Designing a minibinder against an Lrp/AsnC family regulator

The target was an Lrp/AsnC family transcriptional regulator from Actinomycetes, possibly a single domain of it: MDELDAAIVRLLQSDARLSNRELARRIGVAPSTCLERVRLLRKHGVIRGFHADVDLDALRREVQALVTVRLRKHSRPSYEALKGTVSSWPEVLTLFVVSGDGDIVLHVAVQSPERLHAFLVDRLATRPEVDRFETSLIFQRVHNRVLDQLPEVS

The starting design was a 90-residue minibinder: MSRRERNEILAKELKEILEEALREMGVKDYEIRAEVLEDGSIEIDVKVKGLSMIEGLEVMLKLMKLMLKFVEKNGIPKAGLFNFRIIVIN

In silico complex, binder last:
Amino acid sequence: MDELDAAIVRLLQSDARLSNRELARRIGVAPSTCLERVRLLRKHGVIRGFHADVDLDALRREVQALVTVRLRKHSRPSYEALKGTVSSWPEVLTLFVVSGDGDIVLHVAVQSPERLHAFLVDRLATRPEVDRFETSLIFQRVHNRVLDQLPEVS
Amino acid sequence: MSRRERNEILAKELKEILEEALREMGVKDYEIRAEVLEDGSIEIDVKVKGLSMIEGLEVMLKLMKLMLKFVEKNGIPKAGLFNFRIIVIN
Repeated sequence: MDELDAAIVRLLQSDARLSNRELARRIGVAPSTCLERVRLLRKHGVIRGFHADVDLDALRREVQALVTVRLRKHSRPSYEALKGTVSSWPEVLTLFVVSGDGDIVLHVAVQSPERLHAFLVDRLATRPEVDRFETSLIFQRVHNRVLDQLPEVS
Repeated sequence: MSRRERNEILAKELKEILEEALREMGVKDYEIRAEVLEDGSIEIDVKVKGLSMIEGLEVMLKLMKLMLKFVEKNGIPKAGLFNFRIIVIN
């Protein structure tokens, strides 16, 4: 990714509503050049989409937790089935497949401690493939919205 | 009294509340670490062993509610708690 593409990506991460004309002006190129660069960045999957950044409390998601789940036995079919099923759960924001003591980590956001408990009981504790899990309440999340390309490692 | 000294008192009080609740619930194998970090925030780790998964979740719920009530009563902002973690180990 060249310096022009990096500048486009940085600007759109900061304000995705920039018009093509304004974006082109800021990076110092013709509007047609900017339009083609953005099209290619999207075509090649560098820019995956544009999304609203929403306050979770406004969605009644006032309690957040990371739930680390250890699965019994090395069961690939159960693993893939769980991943597919979890993607349909409205409580789950993100699923991570990890190495170490746990197998997956769920980022969950729900209304209350009682709703977190119900989620854990109803969706996880009832599964025979779940060996154990640990829960960490999230009190603060810092999310960097604008990321630069890191330097090449020599 | 400094903010850190106040938070050290609060951390000890919270630990005692959680320990009493665990004893009242009949939980025999537990560990609670309560510390005040350099930024003045309170870190609480609760590890509970020897319970079924369902029993551990009931304990977790009760401890979470006690912690949140304590925080509200003492005016501790959410950012004043760095970590509250409950680990259930079968």

The site on the target comprised a helical stretch from Pro113 to Ala125, a strand from Asp131 to Leu137, and the loop residues Arg72, Val130, Phe139 and Gln140. The binder laid its second helix across this largely hydrophobic surface and paired its third strand with the target's strand through backbone hydrogen bonds. All structures and binding effects described here were computed, and none was measured in a laboratory. Each variant mutated the best design so far and was compared with it.

The first variant was L61N. Leu61, in the binder's second helix, had rested against the target's Pro113, Glu114 and His117. Computed binding went down sharply, and the starting design was kept. No reliable bound arrangement emerged. Asparagine is polar and a poor helix former, so it probably could not replace leucine's nonpolar packing.

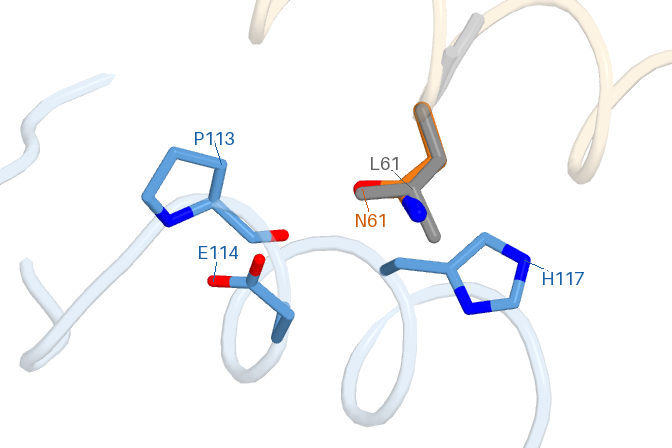
L61N beside the target's Pro113, Glu114 and His117, with the old side chain in gray, the new one in orange and target residues in blue. Throughout, dashed lines are the polar contacts of just the one model drawn; the text counts only contacts that most of the models share.

L57Q/L61I/I86P changed that leucine along with Leu57, which touched the target's Leu120, Val121 and Phe133, and strand residue Ile86, whose backbone hydrogen-bonded to target Thr135. The combination was predicted to impair binding severely and was dropped. The complex could not be modelled with confidence. Glutamine brings polarity to a hydrophobic patch, isoleucine branches close to the helix backbone, and proline lacks the amide hydrogen used in strand pairing; any could have contributed.

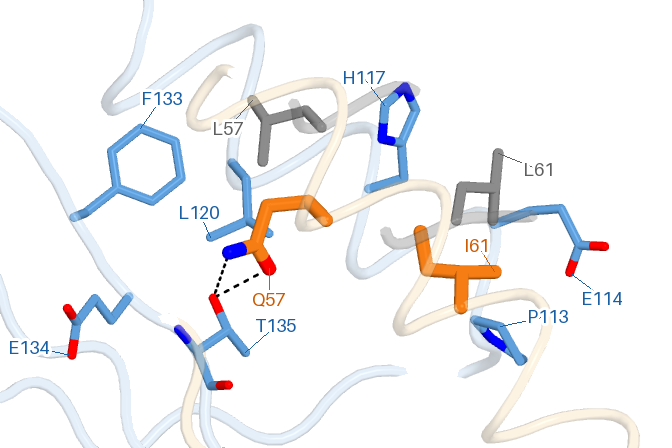
L57Q and L61I near target residues including His117, Leu120 and Phe133.

In M60Q/I87T, the binder's helix lost a methionine lying against target Leu120 and Thr135, and its strand lost an isoleucine touching target Glu134. Computed binding went up, and both mutations were carried forward. Gln60 hydrogen-bonded to Thr135 and Thr87 to Glu134, while binder Ala79 gained contact with target Gln140. Giving polar side chains polar partners plausibly helped, although the two mutations' shares could not be separated.

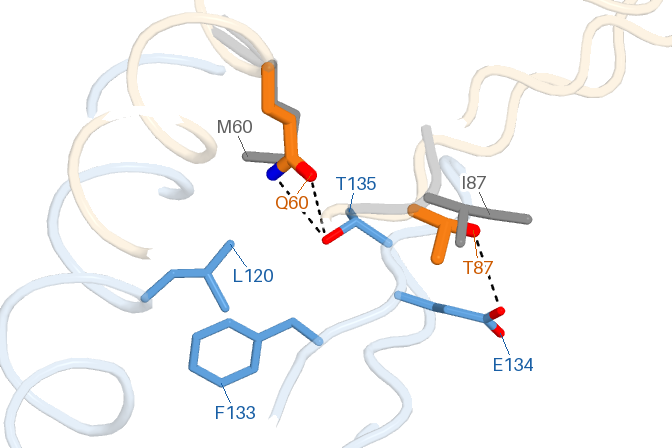
M60Q and I87T with the target's Leu120, Phe133, Glu134 and Thr135.

Next came L68E/F84R. Binder Leu68 had touched target Pro113, while Phe84 lay against target Leu137 and Phe139 and made a backbone hydrogen bond to Leu137. A large fall in computed binding ruled the pair out. No credible docking was found, possibly because charged groups are costly to bury against such nonpolar residues.

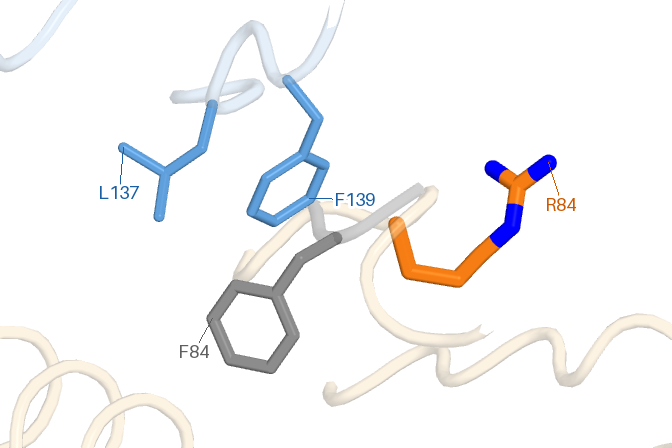
F84R beside the target's Leu137 and Phe139.

M53L altered a residue of the binder's helix that contacted the target's Ala125, Val130 and Phe133. It was predicted to improve binding and joined the best design so far. Leu53 kept Ala125 and Val130 as neighbors and touched Asp131 in place of Phe133. Leucine is less flexible than methionine and favors helices, so it may have filled this spot at a smaller cost in lost motion.

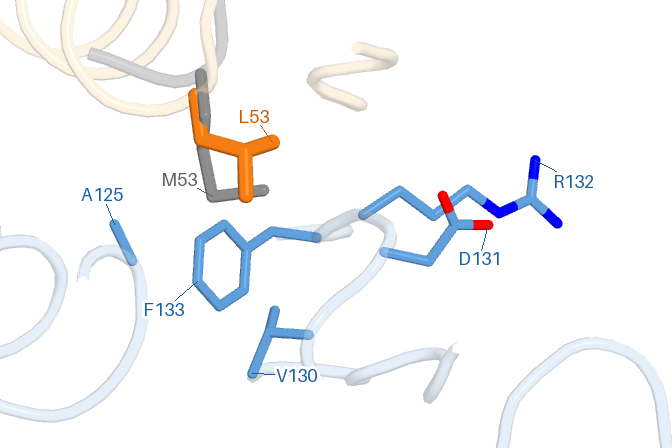
M53L with the target's Ala125 and Val130 through Phe133.

L57R/L61I/M64I changed successive turns of the binder's helix. On the target, Leu57 had contacted Leu120, Val121 and Phe133; Leu61 had contacted Pro113, Glu114 and His117; and Met64 had contacted Leu116, Thr135 and Leu137. Computed binding dropped steeply, and none was kept. With no trustworthy complex to inspect, the suspects were a charge in the hydrophobic patch and isoleucines that fitted the helix less well.

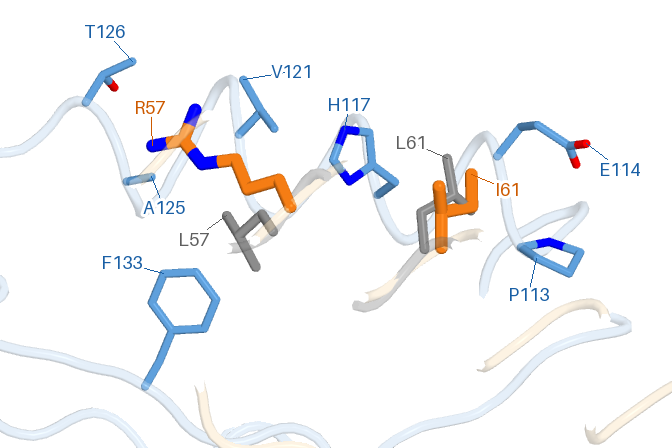
L57R and L61I near target residues including His117, Val121 and Phe133.

Before K65W/V88A, binder Lys65 formed a salt bridge with target Glu114, and the backbone of Val88 hydrogen-bonded to target Phe133. The pair was predicted to impair binding and was set aside. Trp65 touched Pro113 and hydrogen-bonded to Glu114, but could not pair charges with it. Ala88 only grazed target Arg132 and Phe133, and binder Thr87 lost its hydrogen bond to Glu134. Losing the salt bridge or loosening the strand could each explain the result.

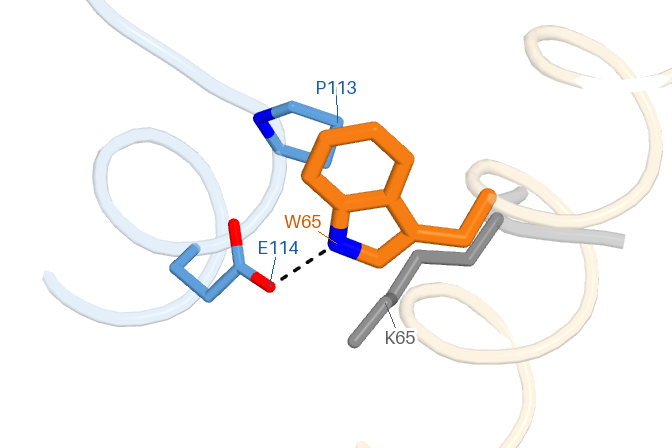
K65W beside the target's Pro113 and Glu114.

Q60L replaced the binder glutamine that hydrogen-bonded to target Thr135. Computed binding went down, so glutamine stayed. Leu60 still touched Thr135 but could not bond to its hydroxyl, and binder Leu53 lost target Val130 and Asp131. New contacts elsewhere with target Pro113 and Leu137 did not compensate. This single mutation suggested that the hydrogen bond was worth more here than added hydrophobicity.

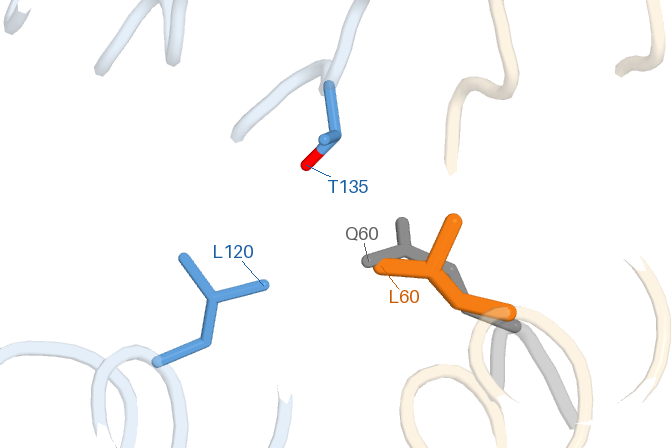
Q60L with the target's Leu120 and Thr135.

L53M/A79V exchanged the binder leucine lying against target Ala125, Val130 and Asp131, and a loop alanine touching target Gln140. This variant was predicted to impair binding and was not retained. Met53 contacted Ala125 and Phe133, while Val79 found no lasting partner. The result agreed with the earlier preference for leucine, though the loop mutation may also have mattered.

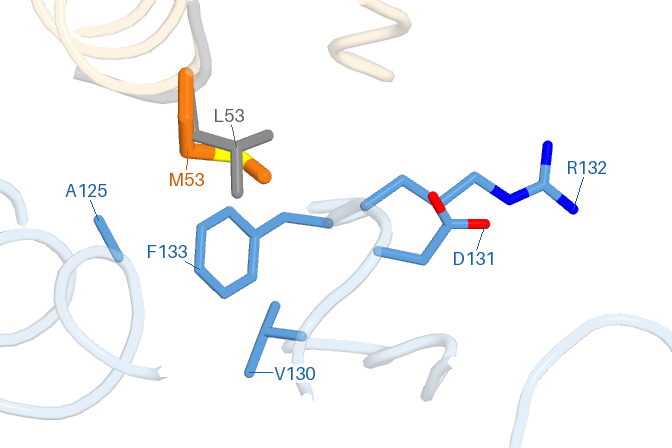
L53M with the target's Ala125 and Val130 through Phe133.

In K78P/F84A/I89L, the binder's original Lys78 and Phe84 both touched target Phe139, Phe84 also paired with the backbone of Leu137, and Ile89 brushed target Arg132. Computed binding fell a long way, and the variant was discarded. Ala84 kept the backbone bond and Leu89 still brushed Arg132, but Pro78 touched Gln140 instead of Phe139. Positions 84 and 67 of the binder lost Phe139 too, suggesting that strand pairing could not make up for uncovering this ring.

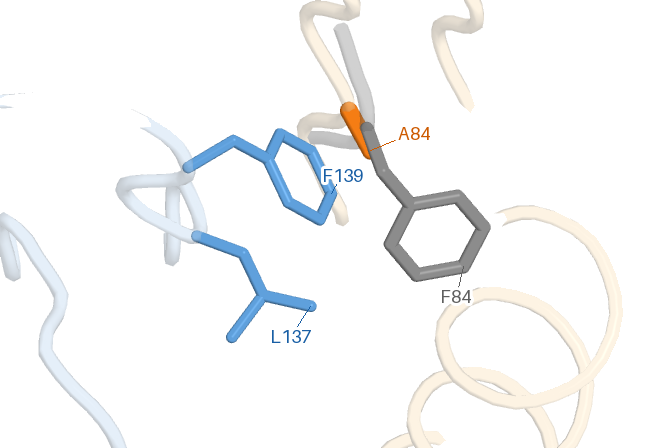
F84A beside the target's Leu137 and Phe139.

L57V/Q60R replaced the binder leucine on target Leu120, Val121 and Phe133, together with the glutamine bonded to Thr135. It was predicted to impair binding greatly and went no further. The binder had no dependable placement. Valine may have been too short for the patch, or arginine too long for the space beside Thr135.

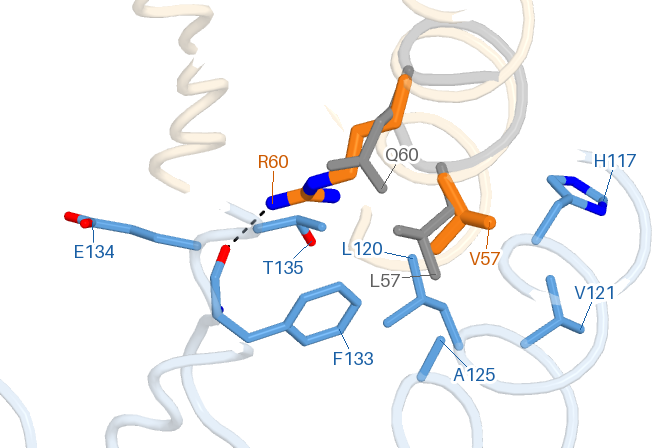
L57V and Q60R near target residues including Leu120, Phe133 and Thr135.

N90M changed the binder's last residue, which lightly touched target Arg72 and Asp131. Computed binding declined, and the asparagine remained. Met90 only skimmed Asp131, while binder Leu53 lost target Val130 and Asp131, and Lys78 lost Phe139. A nonpolar side chain may suit this charged corner poorly, but the local contacts did not explain the distant losses.

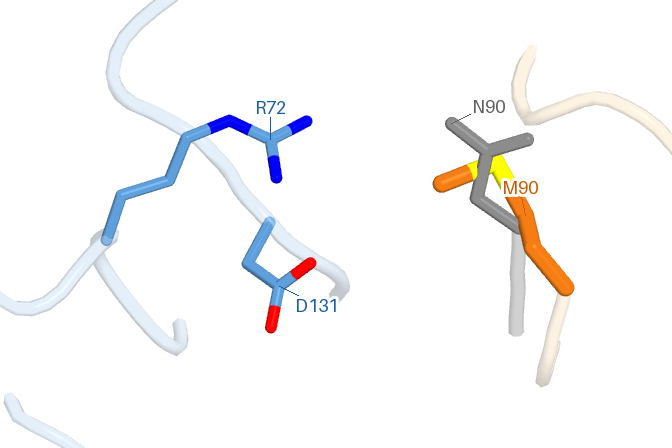
N90M beside the target's Arg72 and Asp131.

G80S/F82L/I86K involved binder Gly80, which grazed target Gln140; Phe82, which lay on target Phe139; and Ile86, backbone-bonded to target Thr135. Together they were predicted to impair binding and were left behind. Ser80 made no stable contact, and Leu82 hardly reached Phe139. Lys86 gained a salt bridge to target Glu134, but the backbone bonds at binder positions 84 and 86 disappeared. The new charge pair apparently did not offset the weakened strand pairing.

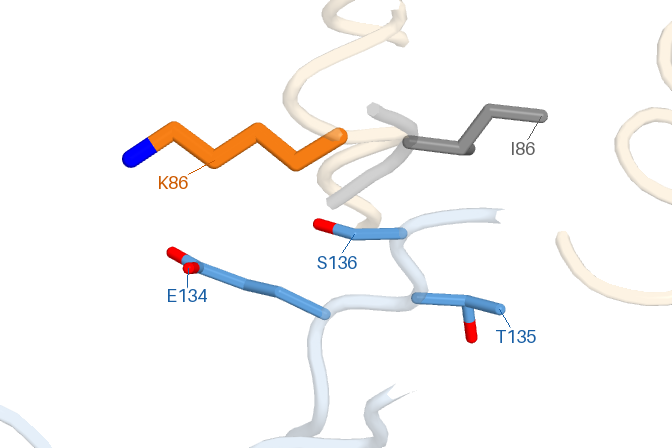
I86K with the target's Glu134, Thr135 and Ser136.

L57H/L68H put histidines in place of binder Leu57, set against target Leu120, Val121 and Phe133, and Leu68, by then only loosely touching target Pro113, Leu137 and Phe139. Computed binding went down heavily, so both leucines stayed. No convincing complex was obtained. Histidine's polar, flat ring was probably a poor match for one or both nonpolar surfaces.

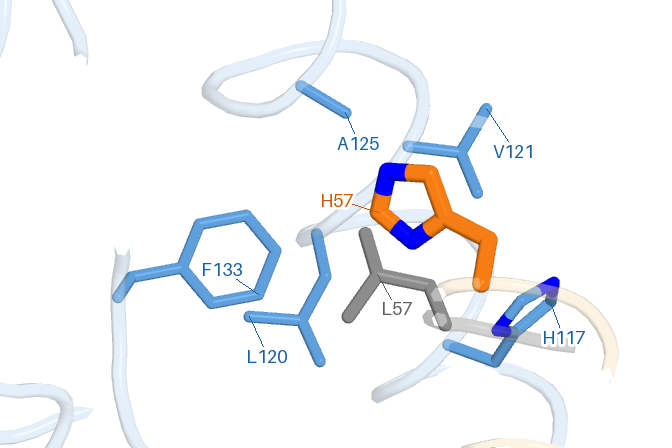
L57H near target residues including Leu120, Val121 and Phe133.

F82V/I86V shortened two residues of the binder's strand, the phenylalanine on target Phe139 and the isoleucine backbone-bonded to Thr135. Computed binding rose, making this the best design so far. Val86 preserved the backbone bond, while Val82 made only slight contact with Phe139. The contacts did not explain the gain, though valine's preference for strands may have steadied the binder.

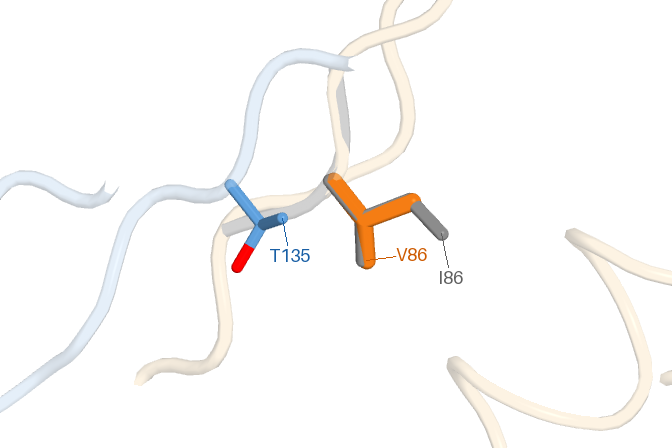
I86V beside the target's Thr135.

E58K/Q60A/V86L changed binder Glu58, then lightly touching target His117, and both Gln60 and Val86, which bonded to target Thr135 through side chain and backbone respectively. The prediction was for severely impaired binding, and the variant was rejected. Its position on the target was uncertain. Alanine could not supply glutamine's hydrogen bond, but the charge reversal and leucine's weaker strand preference were also possible causes.

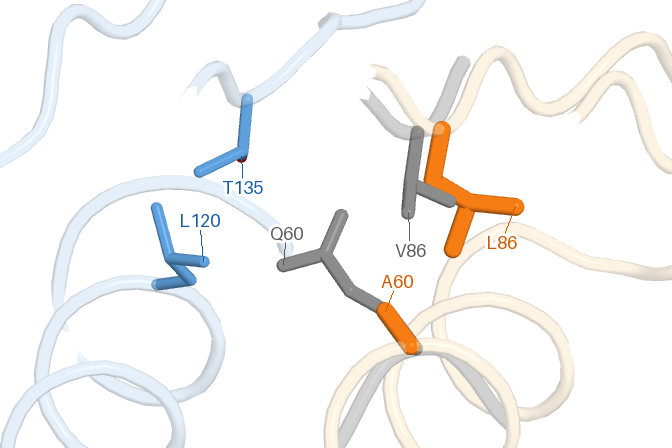
V86L and Q60A with the target's Leu120 and Thr135.

In K12R/V82F/N90Q, the outgoing Lys12 of the binder's first helix had no consistent target contact, Val82 brushed target Phe139, and Asn90 brushed target Arg72 and Asp131. The set was predicted to improve binding and was adopted. Arg12 likewise had no steady partner, but Phe82 again lay on Phe139, Gln90 hydrogen-bonded to the backbone of Asp131, and the backbone of binder Gly80 bonded to target Gln140. Firmer contact at both ends of the strand was a plausible cause, though no mutation was isolated.

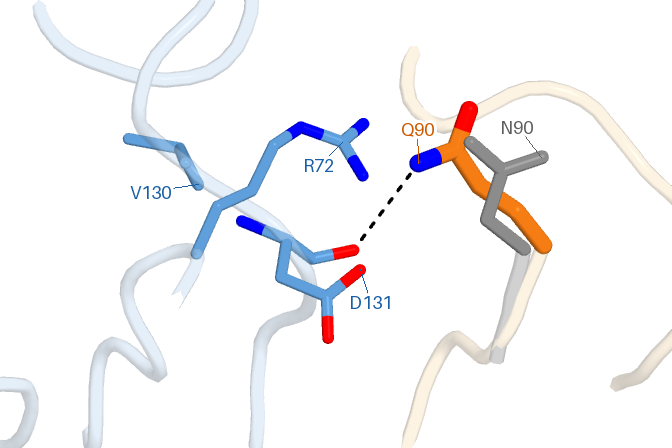
N90Q with the target's Arg72, Val130 and Asp131.

That variant was the best overall. It differed from the start by K12R/M53L/M60Q/I86V/I87T/N90Q, with a confidently modelled interface and far better computed binding. Its sequence was: MSRRERNEILARELKEILEEALREMGVKDYEIRAEVLEDGSIEIDVKVKGLSLIEGLEVQLKLMKLMLKFVEKNGIPKAGLFNFRVTVIQ

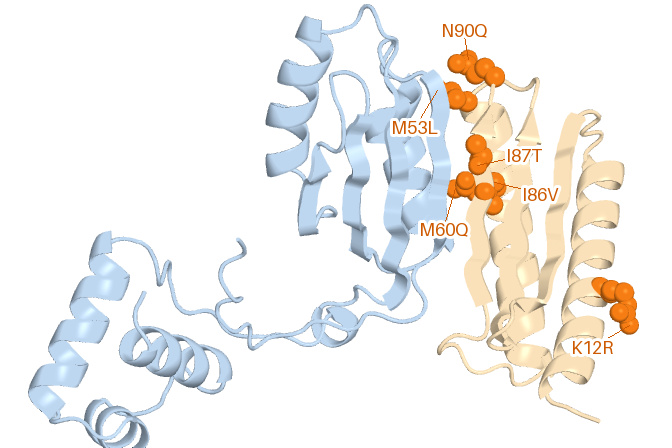
The final complex, with the target in pale blue, the binder in pale orange and side chains that differ from the start as orange spheres.

For this target, the predictions favored a nonpolar helical face: binder Leu53 against target Ala125, Val130 and Phe133, Leu57 against Leu120, Val121 and Phe133, Leu61 beside Pro113 and His117, and Met64 against Leu116 and Leu137. Every variant that replaced Leu57, Leu61, Met64 or Leu68 fared far worse, although only Leu61 was changed alone. Polar side chains were favored where they had partners, most clearly binder Gln60 at target Thr135, and less certainly Lys65 at Glu114 and Gln90 at the Asp131 backbone.

The predictions also favored unbroken backbone pairing of binder positions 84, 86 and 88 with target Leu137, Thr135 and Phe133, with valine at 86 and 88. Target Phe139 was covered by binder Met67, Lys78, Phe82 and Phe84, of which Phe82 could be given up in one improved variant. The changes to avoid, on this computed evidence, were polar or charged groups on the hydrophobic face, proline or lysine at position 86, loss of the ring at 84, and trading the hydrogen bond at 60 for nonpolar bulk.